# Nanobody variants against a clostridial eL8-family protein

The target, a ribosomal protein eL8/eL30/eS12/Gadd45 domain-containing protein from Clostridia, poses a problem of mixed chemistry. Its site spans helix, strand and loops, with hydrophobic side chains lying among acidic and basic ones. A binder has to cover the greasy surface without stranding the charges beside it. All structures here are computed, as are the binding outcomes judged from them; nothing is measured.

Target sequence: MVERLLGKKVVGIKQSLKAINNGEVKSLYVASDADTKLIEPVLKLAQQNSLEVNYVKTMKDLGKLCGIDVGAATAVILKD

Starting nanobody, numbered sequentially along its 123 residues: EVQLVESGGGLVQPGGSLRLSCAASGFTFELYDMSWVRQAPGKGLEWIGRINGSGNTHYNPSLESLVTISRDNSKNTLYLQMNSLRAEDTATYYCARGTYSTFDSSSWEMGYWGQGTTVTVSS

Here is the predicted structure of the unmutated complex.
């Protein structure tokens, strides 16, 4: 019943930015209903690093995929 | 502040072609995936396809031969080219910012999307 993203992950805009800058990211996820001003830095950095963006319908859905009770605007799966 | 305005709809004969436009504002257009969806009268939403900021496209396999999605990032405009139109293509066509990672039209309305433009294909 519960779908979850597999692997080591970090959730949230600041953590996603840090992981992308460090070259640690395998996959990036963004909620389609997230606040424009908050997610644009992540999208810009992803574009600069040639990361494909995986969109999830809502922040609620992305939070569920990350195993948390709150919504998430962004999340990344780390390389391991 | 995010605005998406579709245009270019109208009446067209079967076999005809039509190009729809979506003017975007209130966000940095080139950073976002954009999508087209449609809703035929009395039907649910049908995903047409998406295009990322670099121009790479993904389409609904059932529509892939009929449509082409493109964008002009310098004009903040998304396009849908439709060819060989049939009566079943009669619908309201919407542009949207982003896309679903899984295609489920019932939850679609929670994102940023436009008011739609109506295409009628009639002989």
């Amino acid at each position: 019943m519960v779908e979850r993203l597999l692997g080591k992950k970090v959730v949230g805009i600041k953590q996603s930015l840090k992981a992308i800058n460090n070259g640690e990211v395998k996959s990036l996820y963004v909620a389609s209903d997230a606040d424009t001003k908050l997610i644009e830095p992540v999208l810009k950095l992803a574009q600069q690093n040639s990361l494909e963006v995986n969109y999830v319908k809502t922040m609620k859905d992305l939070g569920k995929l990350c195993g948390i009770d709150v919504g998430a605007a962004t999340a990344v799966i780390l390389k391991d | 502040e995010v605005q998406l305005v579709e245009s270019g709809g109208g009446l067209v004969q079967p076999g005809g072609s039509l190009r729809l436009s979506c003017a975007a504002s209130g966000f940095t257009f080139e950073l976002y995936d954009m999508s087209w969806v449609r809703q035929a009268p009395g039907k649910g939403l049908e995903w047409i396809g998406r295009i990322n900021g670099s121009g790479n496209t993904h389409y609904n396999p059932s529509l892939e031969s009929l449509v082409t999605i493109s964008r002009d990032n310098s004009k903040n405009t998304l396009y849908l080219q439709m060819n060989s139109l049939r009566a079943e293509d009669t619908a309201t066509y919407y542009c949207a910012r982003g896309t679903y990672s899984t295609f489920d039209s019932s939850s679609w309305e929670m994102g940023y999307w436009g008011q739609g433009t109506t295409v009628t294909v009639s002989s």

In the starting model, CDR1 lies against a target helix. Binder T28 and Y32 hydrogen-bond to target E40, while binder L31 and Y32 pack against target L43. The backbone of binder D33 bonds to target Y55 on the strand. In CDR3, R97 hydrogen-bonds to target T36, and Y100, D104 and S107 gather around target K57. Each step edits the incumbent, meaning the best binder design so far.

## 1. S54K

The complex with the binder bearing S54K is predicted to be tighter than the starting one. In CDR2, S54 has no consistent partner, whereas the lysine lies against target Q47. Its long aliphatic stem probably spans a gap that serine cannot. S54K is carried forward.

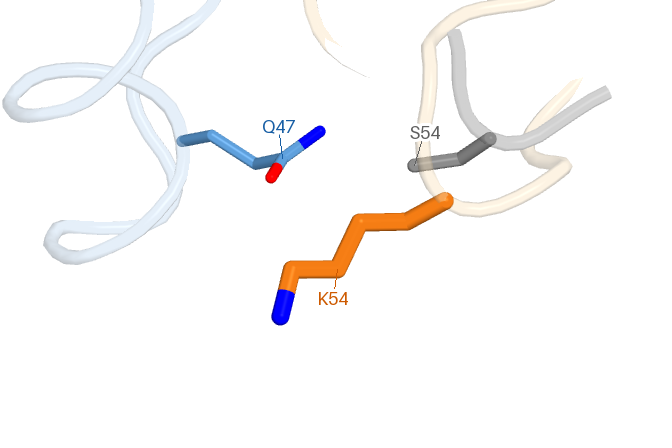
S54K beside target Q47, with the old side chain in gray, the new one in orange and target residues in blue. Each close-up shows one of several predicted models, with close polar atoms joined by dashes; the text counts only contacts that most of the models share.

## 2. G53L

G53L appears highly detrimental to predicted binding. Binder G53, also in CDR2, only grazes target Q47, and with leucine there the nanobody cannot be placed reliably. Glycine may be needed for its small size or its backbone freedom. The incumbent stands.

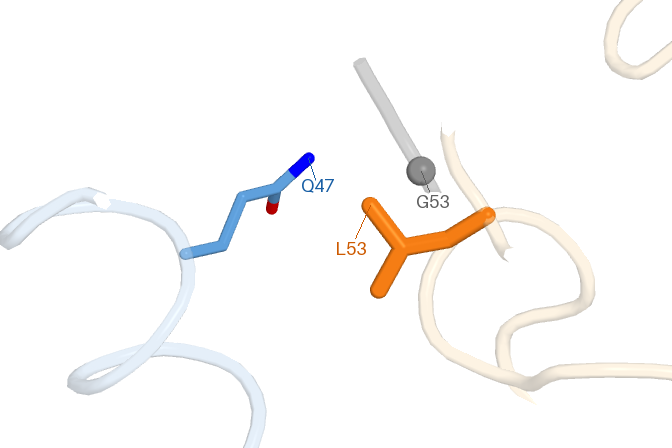
G53L shown with target Q47.

## 3. E30Q and L31K

The variant with E30Q and L31K is expected to bind far worse. In the incumbent, the E30 backbone bonds to target Q47, and L31 rests on target E40, L43 and K44. The variant has no dependable binding geometry. Putting lysine beside the target's L43 and positive K44 is a plausible cause, but the edits are not separated, and neither is kept.

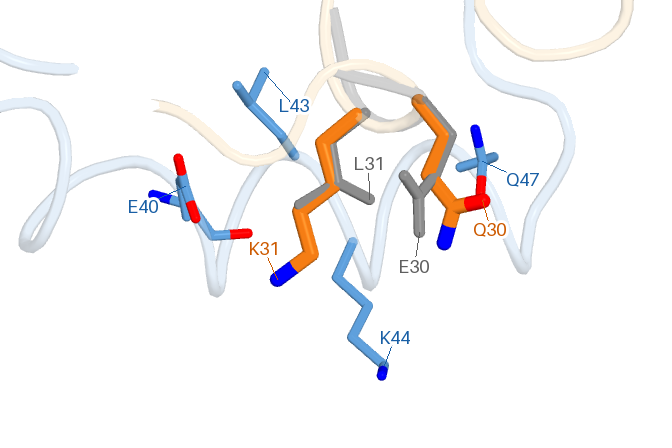
L31K and E30Q laid onto the earlier design's pose, with target E40, L43, K44 and Q47.

## 4. N56S and D104S

Versus the incumbent, N56S with D104S is predicted to bind better. Neither position, in CDR2 and CDR3 respectively, holds a steady contact before or after. The starting salt bridge from binder D104 to target K57 is already absent in the incumbent. The contacts do not explain the gain, and both edits go forward together.

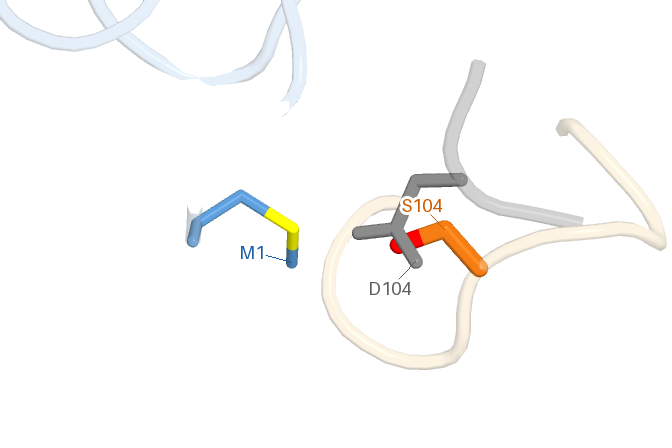
D104S shown with target M1.

## 5. Y32K and E109F

The affinity of the variant with Y32K and E109F is estimated to be far below the incumbent's. Binder Y32 hydrogen-bonds to target E40 and packs against E40, L43 and Y55, while E109 in CDR3 leans on target K57. No reliable complex emerges after the edits. Lysine could in principle pair with the target glutamate, but it lacks a ring for packing, and losing the acid at binder position 109 may also hurt. Both edits are dropped.

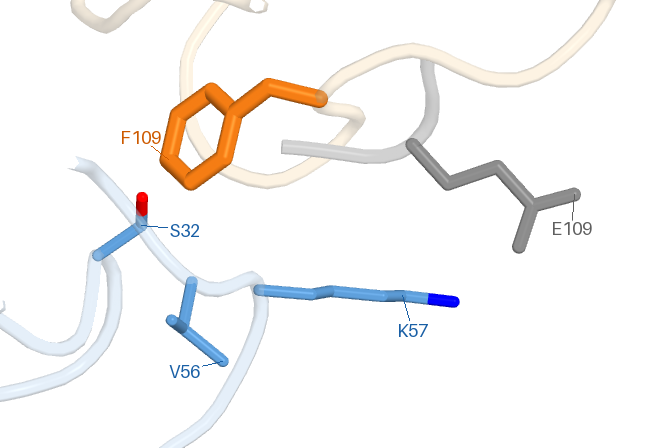
E109F laid onto the earlier design's pose, with target S32, V56 and K57.

## 6. S101Y

The modelled complex with S101Y is likely looser than the incumbent's. Neither serine nor tyrosine at this CDR3 position keeps hold of the target, and binder E109 loses its packing against target K57. The larger residue may shift the loop while adding nothing in return. The incumbent is unchanged.

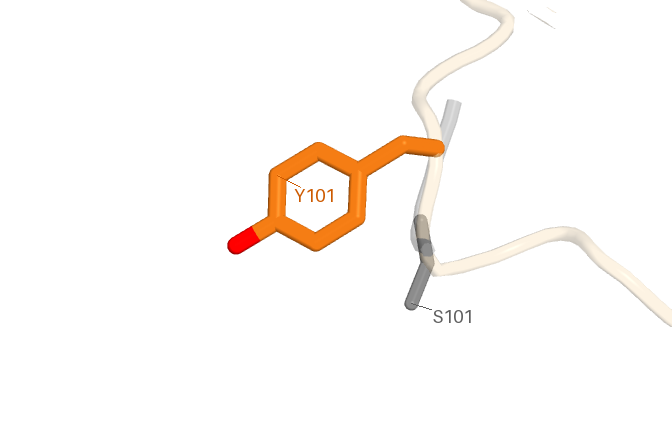
S101Y, with no target residue near enough to be drawn.

## 7. R97S

R97S appears to carry a large cost in computed binding. At the base of CDR3, R97 hydrogen-bonds to target T36, and serine finds no lasting contact to replace that bond. It is probably too short to reach, and the arginine may also help support the loop. R97 stays.

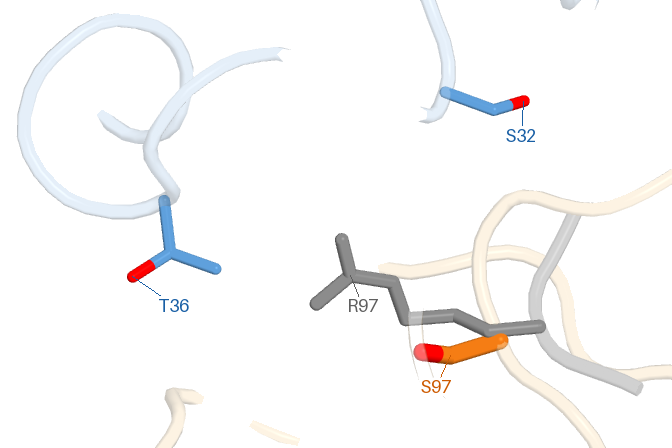
R97S shown with target S32 and T36.

## 8. T99I

The T99I variant is expected to bind much more weakly. T99 in CDR3 packs against target Y55, which isoleucine only brushes, and binder E109 again comes away from target K57. Although more hydrophobic, the new side chain packs less well, suggesting that threonine's size or hydroxyl helps set the loop's shape. The edit is discarded.

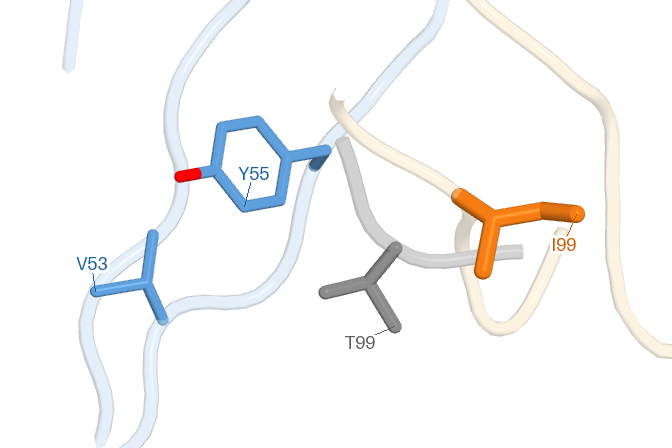
T99I shown with target V53 and Y55.

## 9. F27Y

Compared with the incumbent, F27Y is predicted to bind worse. Either ring at this CDR1 position makes only glancing contact with target T36 and E40. Binder Y32 even gains packing against target I39, so the contacts leave the loss unexplained. F27 is retained.

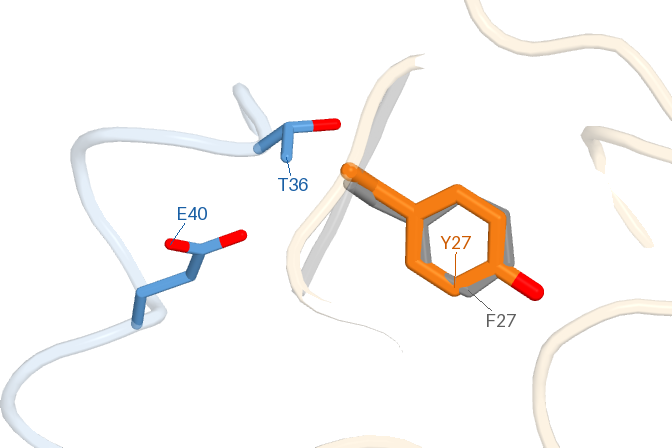
F27Y shown with target T36 and E40.

## 10. Y32T and E109T

Estimated affinity with Y32T and E109T is far lower than the incumbent's. The edits remove the ring that sits among target E40, L43 and Y55 and the glutamate that meets target K57, and the binder's placement becomes uncertain. Threonine has a hydroxyl, but presumably cannot extend it as far as tyrosine does. Either edit could contribute, and neither goes forward.

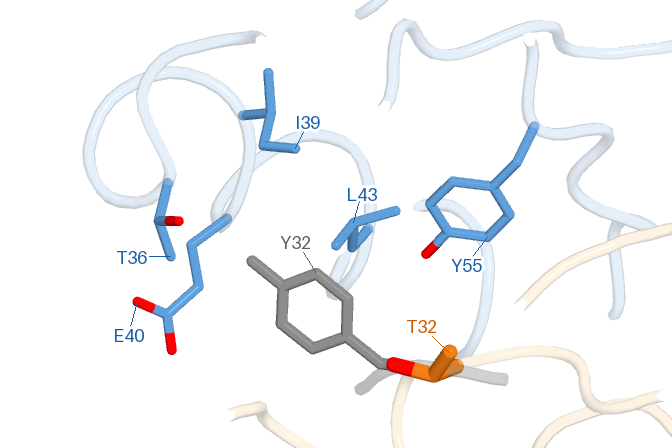
Y32T shown with target T36, I39, E40, L43 and Y55.

## 11. E30D

The binder bearing E30D is predicted to form a looser complex. Its backbone hydrogen bond to target Q47 survives, as does its negative charge, so the contacts offer no explanation. Even a conservative edit can matter at a residue that engages through its backbone. E30 stays.

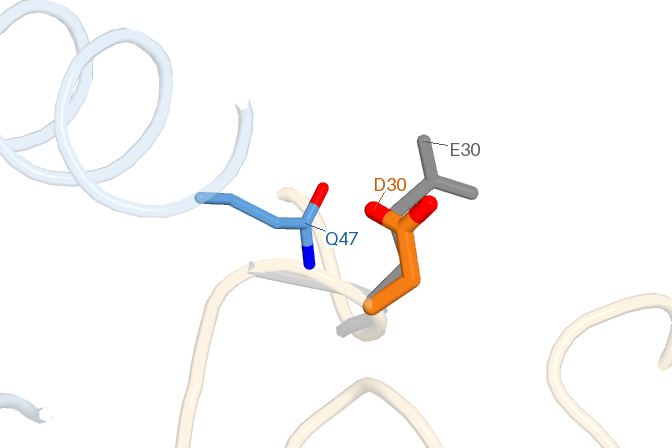
E30D shown with target Q47.

## 12. G53L and E109S

Together, G53L and E109S appear very damaging to predicted binding. In the incumbent, G53 skims target Q47 and E109 rests on target K57; the variant yields no trustworthy arrangement. G53L alone has a similar effect in step 2, so this result says little about serine at binder position 109. Both are set aside.

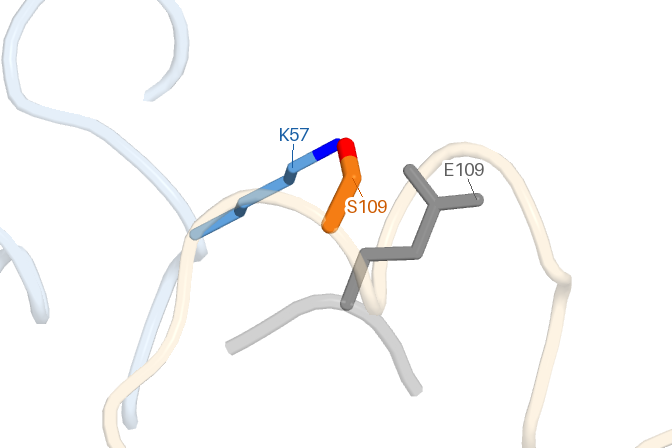
E109S laid onto the earlier design's pose, with target K57.

## 13. E30D and Y32R

With E30D and Y32R, the nanobody is expected to bind far worse. The model no longer settles on a pose, so new contacts cannot be read. E30D is unfavorable alone but preserves the complex, which suggests that Y32R adds damage. Arginine might complement target E40, yet it seems a poor substitute for an aromatic ring against target L43 and Y55. The incumbent stands.

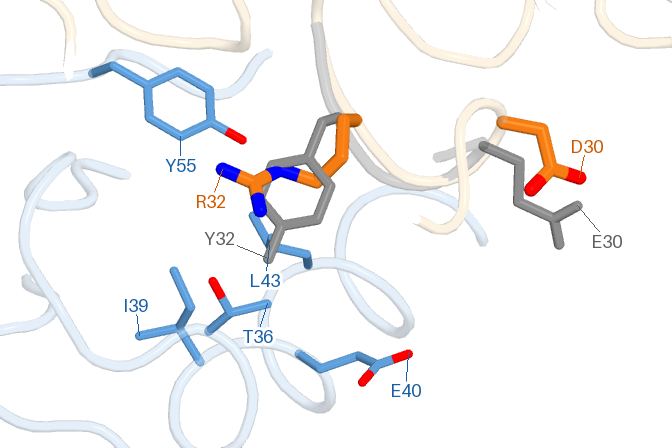
Y32R and E30D shown with target T36, I39, E40, L43 and Y55.

## 14. G98A and T99I

Against the incumbent, G98A with T99I is computed to bind far worse. Binder G98 lightly touches target Y55 and binder T99 packs against it, but the edited binder has no reliable placement. T99I is already very costly alone. Alanine may further crowd this part of CDR3, though it is not tested separately. Neither is kept.

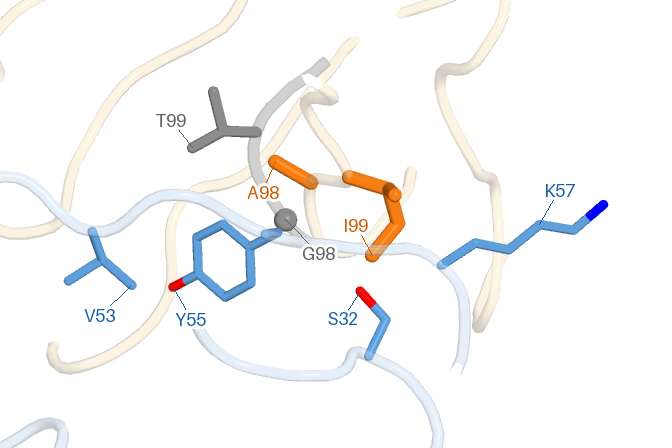
T99I and G98A shown with target S32, V53, Y55 and K57.

## 15. E30Q and G53K

The variant with E30Q and G53K has a far lower estimated affinity. Both original residues meet target Q47, and replacing them leaves the binding geometry unresolved. Lysine, like leucine, may be too large for binder position 53. However, E30Q is also part of the large loss in step 3 and cannot be cleared. Both edits are dropped.

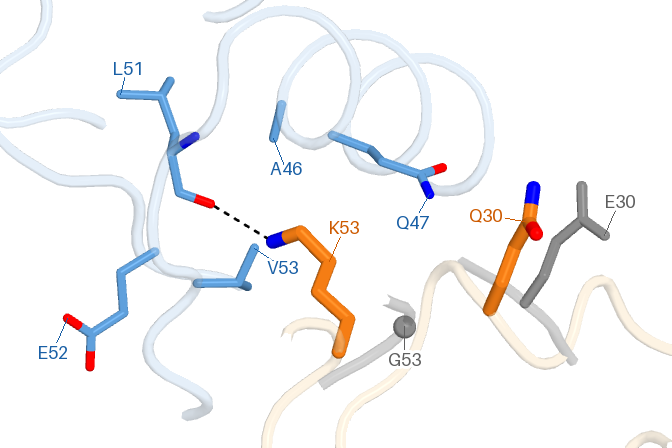
G53K and E30Q shown with target A46, Q47, L51, E52 and V53.

## 16. Y32R and E109A

The complex with Y32R and E109A is predicted to be much looser. The binder gives up the tyrosine that bonds to target E40 and the glutamate that lies along target K57, and no convincing pose remains. Every variant lacking binder Y32 behaves this way, which points to the tyrosine, although each carries a second edit. The incumbent is retained.

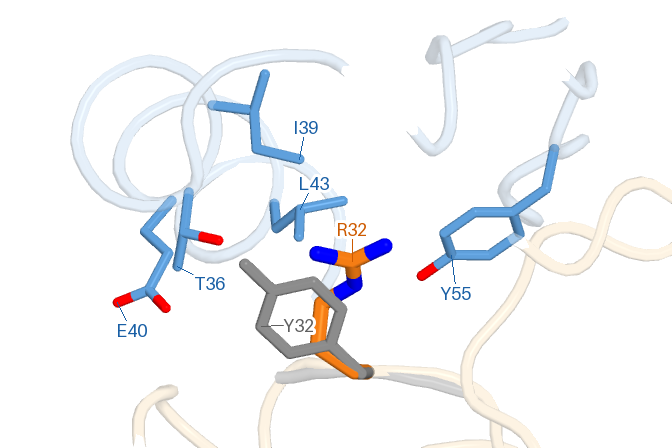
Y32R laid onto the earlier design's pose, with target T36, I39, E40, L43 and Y55.

## 17. T28S and L31F

T28S with L31F appears detrimental to modelled binding. Serine preserves the backbone and side-chain hydrogen bonds of binder T28 to target E40. Phenylalanine still covers target L43 and K44, but exchanges leucine's contact with target E40 for one with Q47. The ring may fit the helix less well, or threonine's methyl may be missed. Neither edit goes forward.

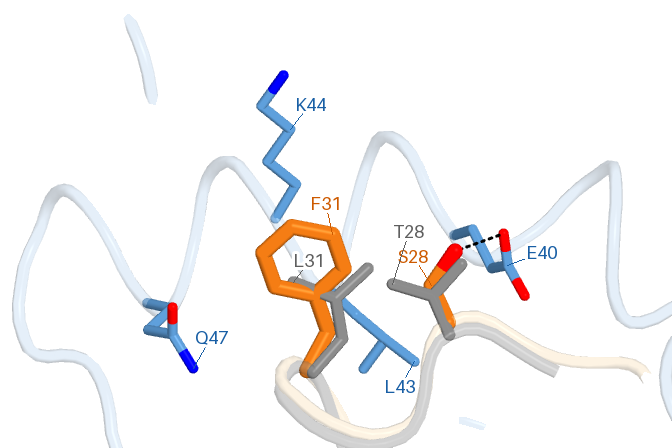
L31F and T28S shown with target E40, L43, K44 and Q47.

## 18. R97L and M110L

The variant with R97L and M110L is expected to bind worse. Binder L97 trades arginine's hydrogen bond to target T36 for packing against target S32 and Y55. Binder L110 grazes target K57, where M110 in the incumbent has no stable contact, and binder F27 gains packing on target T36. These additions may explain why the loss is milder than with R97S, but the pair is not kept.

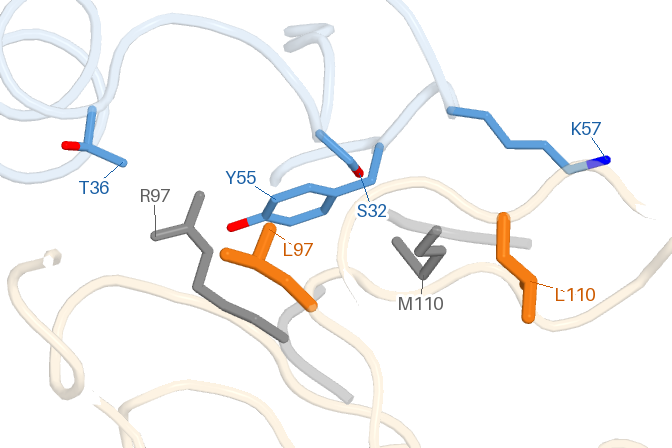
R97L and M110L shown with target S32, T36, Y55 and K57.

## 19. S101Y and G111Y

Versus the incumbent, S101Y with G111Y is predicted to bind better. G111 in CDR3 scarcely reaches target S32, whereas the tyrosine packs against target S32, D33 and K57. Binder Y101 brushes target N54 and Y55, where serine has no steady contact. Because S101Y alone is unfavorable, the gain probably comes from G111Y, by itself or by helping the loop accommodate Y101. Both edits are kept.

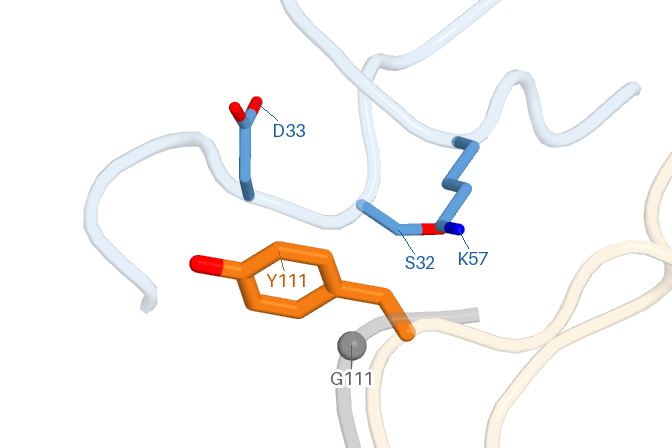
G111Y shown with target S32, D33 and K57.

## The resulting design

The best design is that of step 19, which carries S54K, N56S, S101Y, D104S and G111Y and is predicted to bind far better than the start.

Final sequence: EVQLVESGGGLVQPGGSLRLSCAASGFTFELYDMSWVRQAPGKGLEWIGRINGKGSTHYNPSLESLVTISRDNSKNTLYLQMNSLRAEDTATYYCARGTYYTFSSSSWEMYYWGQGTTVTVSS

In its confidently modelled interface, binder K54 also hydrogen-bonds to the backbone of target Q47. Binder Y100 rests on target S32 and Y55, binder F103 covers target E3 and L65, and the backbone of binder S104 bonds to target E3.

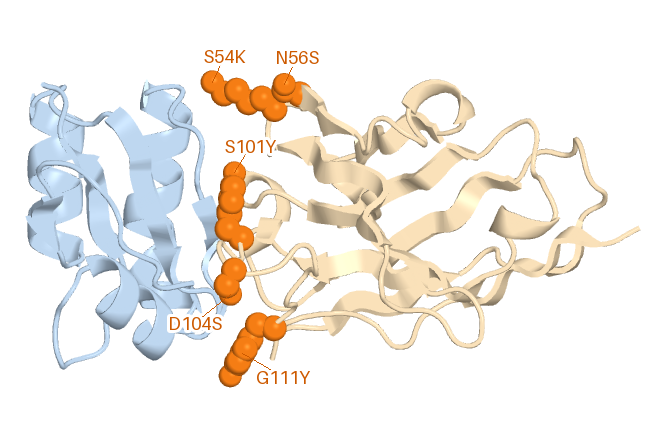
The final complex, with the target in pale blue, the binder in pale orange and side chains that differ from the start as orange spheres.

## What this target wants

Along the target helix, the predictions favor hydrogen-bond donors for E40 combined with nonpolar packing around L43 and K44. Binder T28, L31 and Y32 supply these, with glutamate preferred to aspartate at binder position 30 and phenylalanine to tyrosine at 27. Near target Q47, they favor glycine at binder position 53 and the reach of lysine at 54.

In CDR3, they favor arginine at 97 for target T36, threonine at 99 near target Y55, and tyrosine at 111 against target S32, D33 and K57, the last tested only alongside S101Y. The binder's own D33 engages target Y55 in both the starting and final models but is never varied. Binder E109 is never edited alone, and its packing on target K57 comes with a nearby like charge, target D61, so its best residue remains open.

The predictions argue against bulk at binder position 53, charged or small replacements for Y32, lysine at 31 and a shorter side chain at 97, though the evidence at 31 and 32 comes from paired edits. Chemical similarity is no guarantee either, since F27Y, E30D and T99I each weaken predicted binding.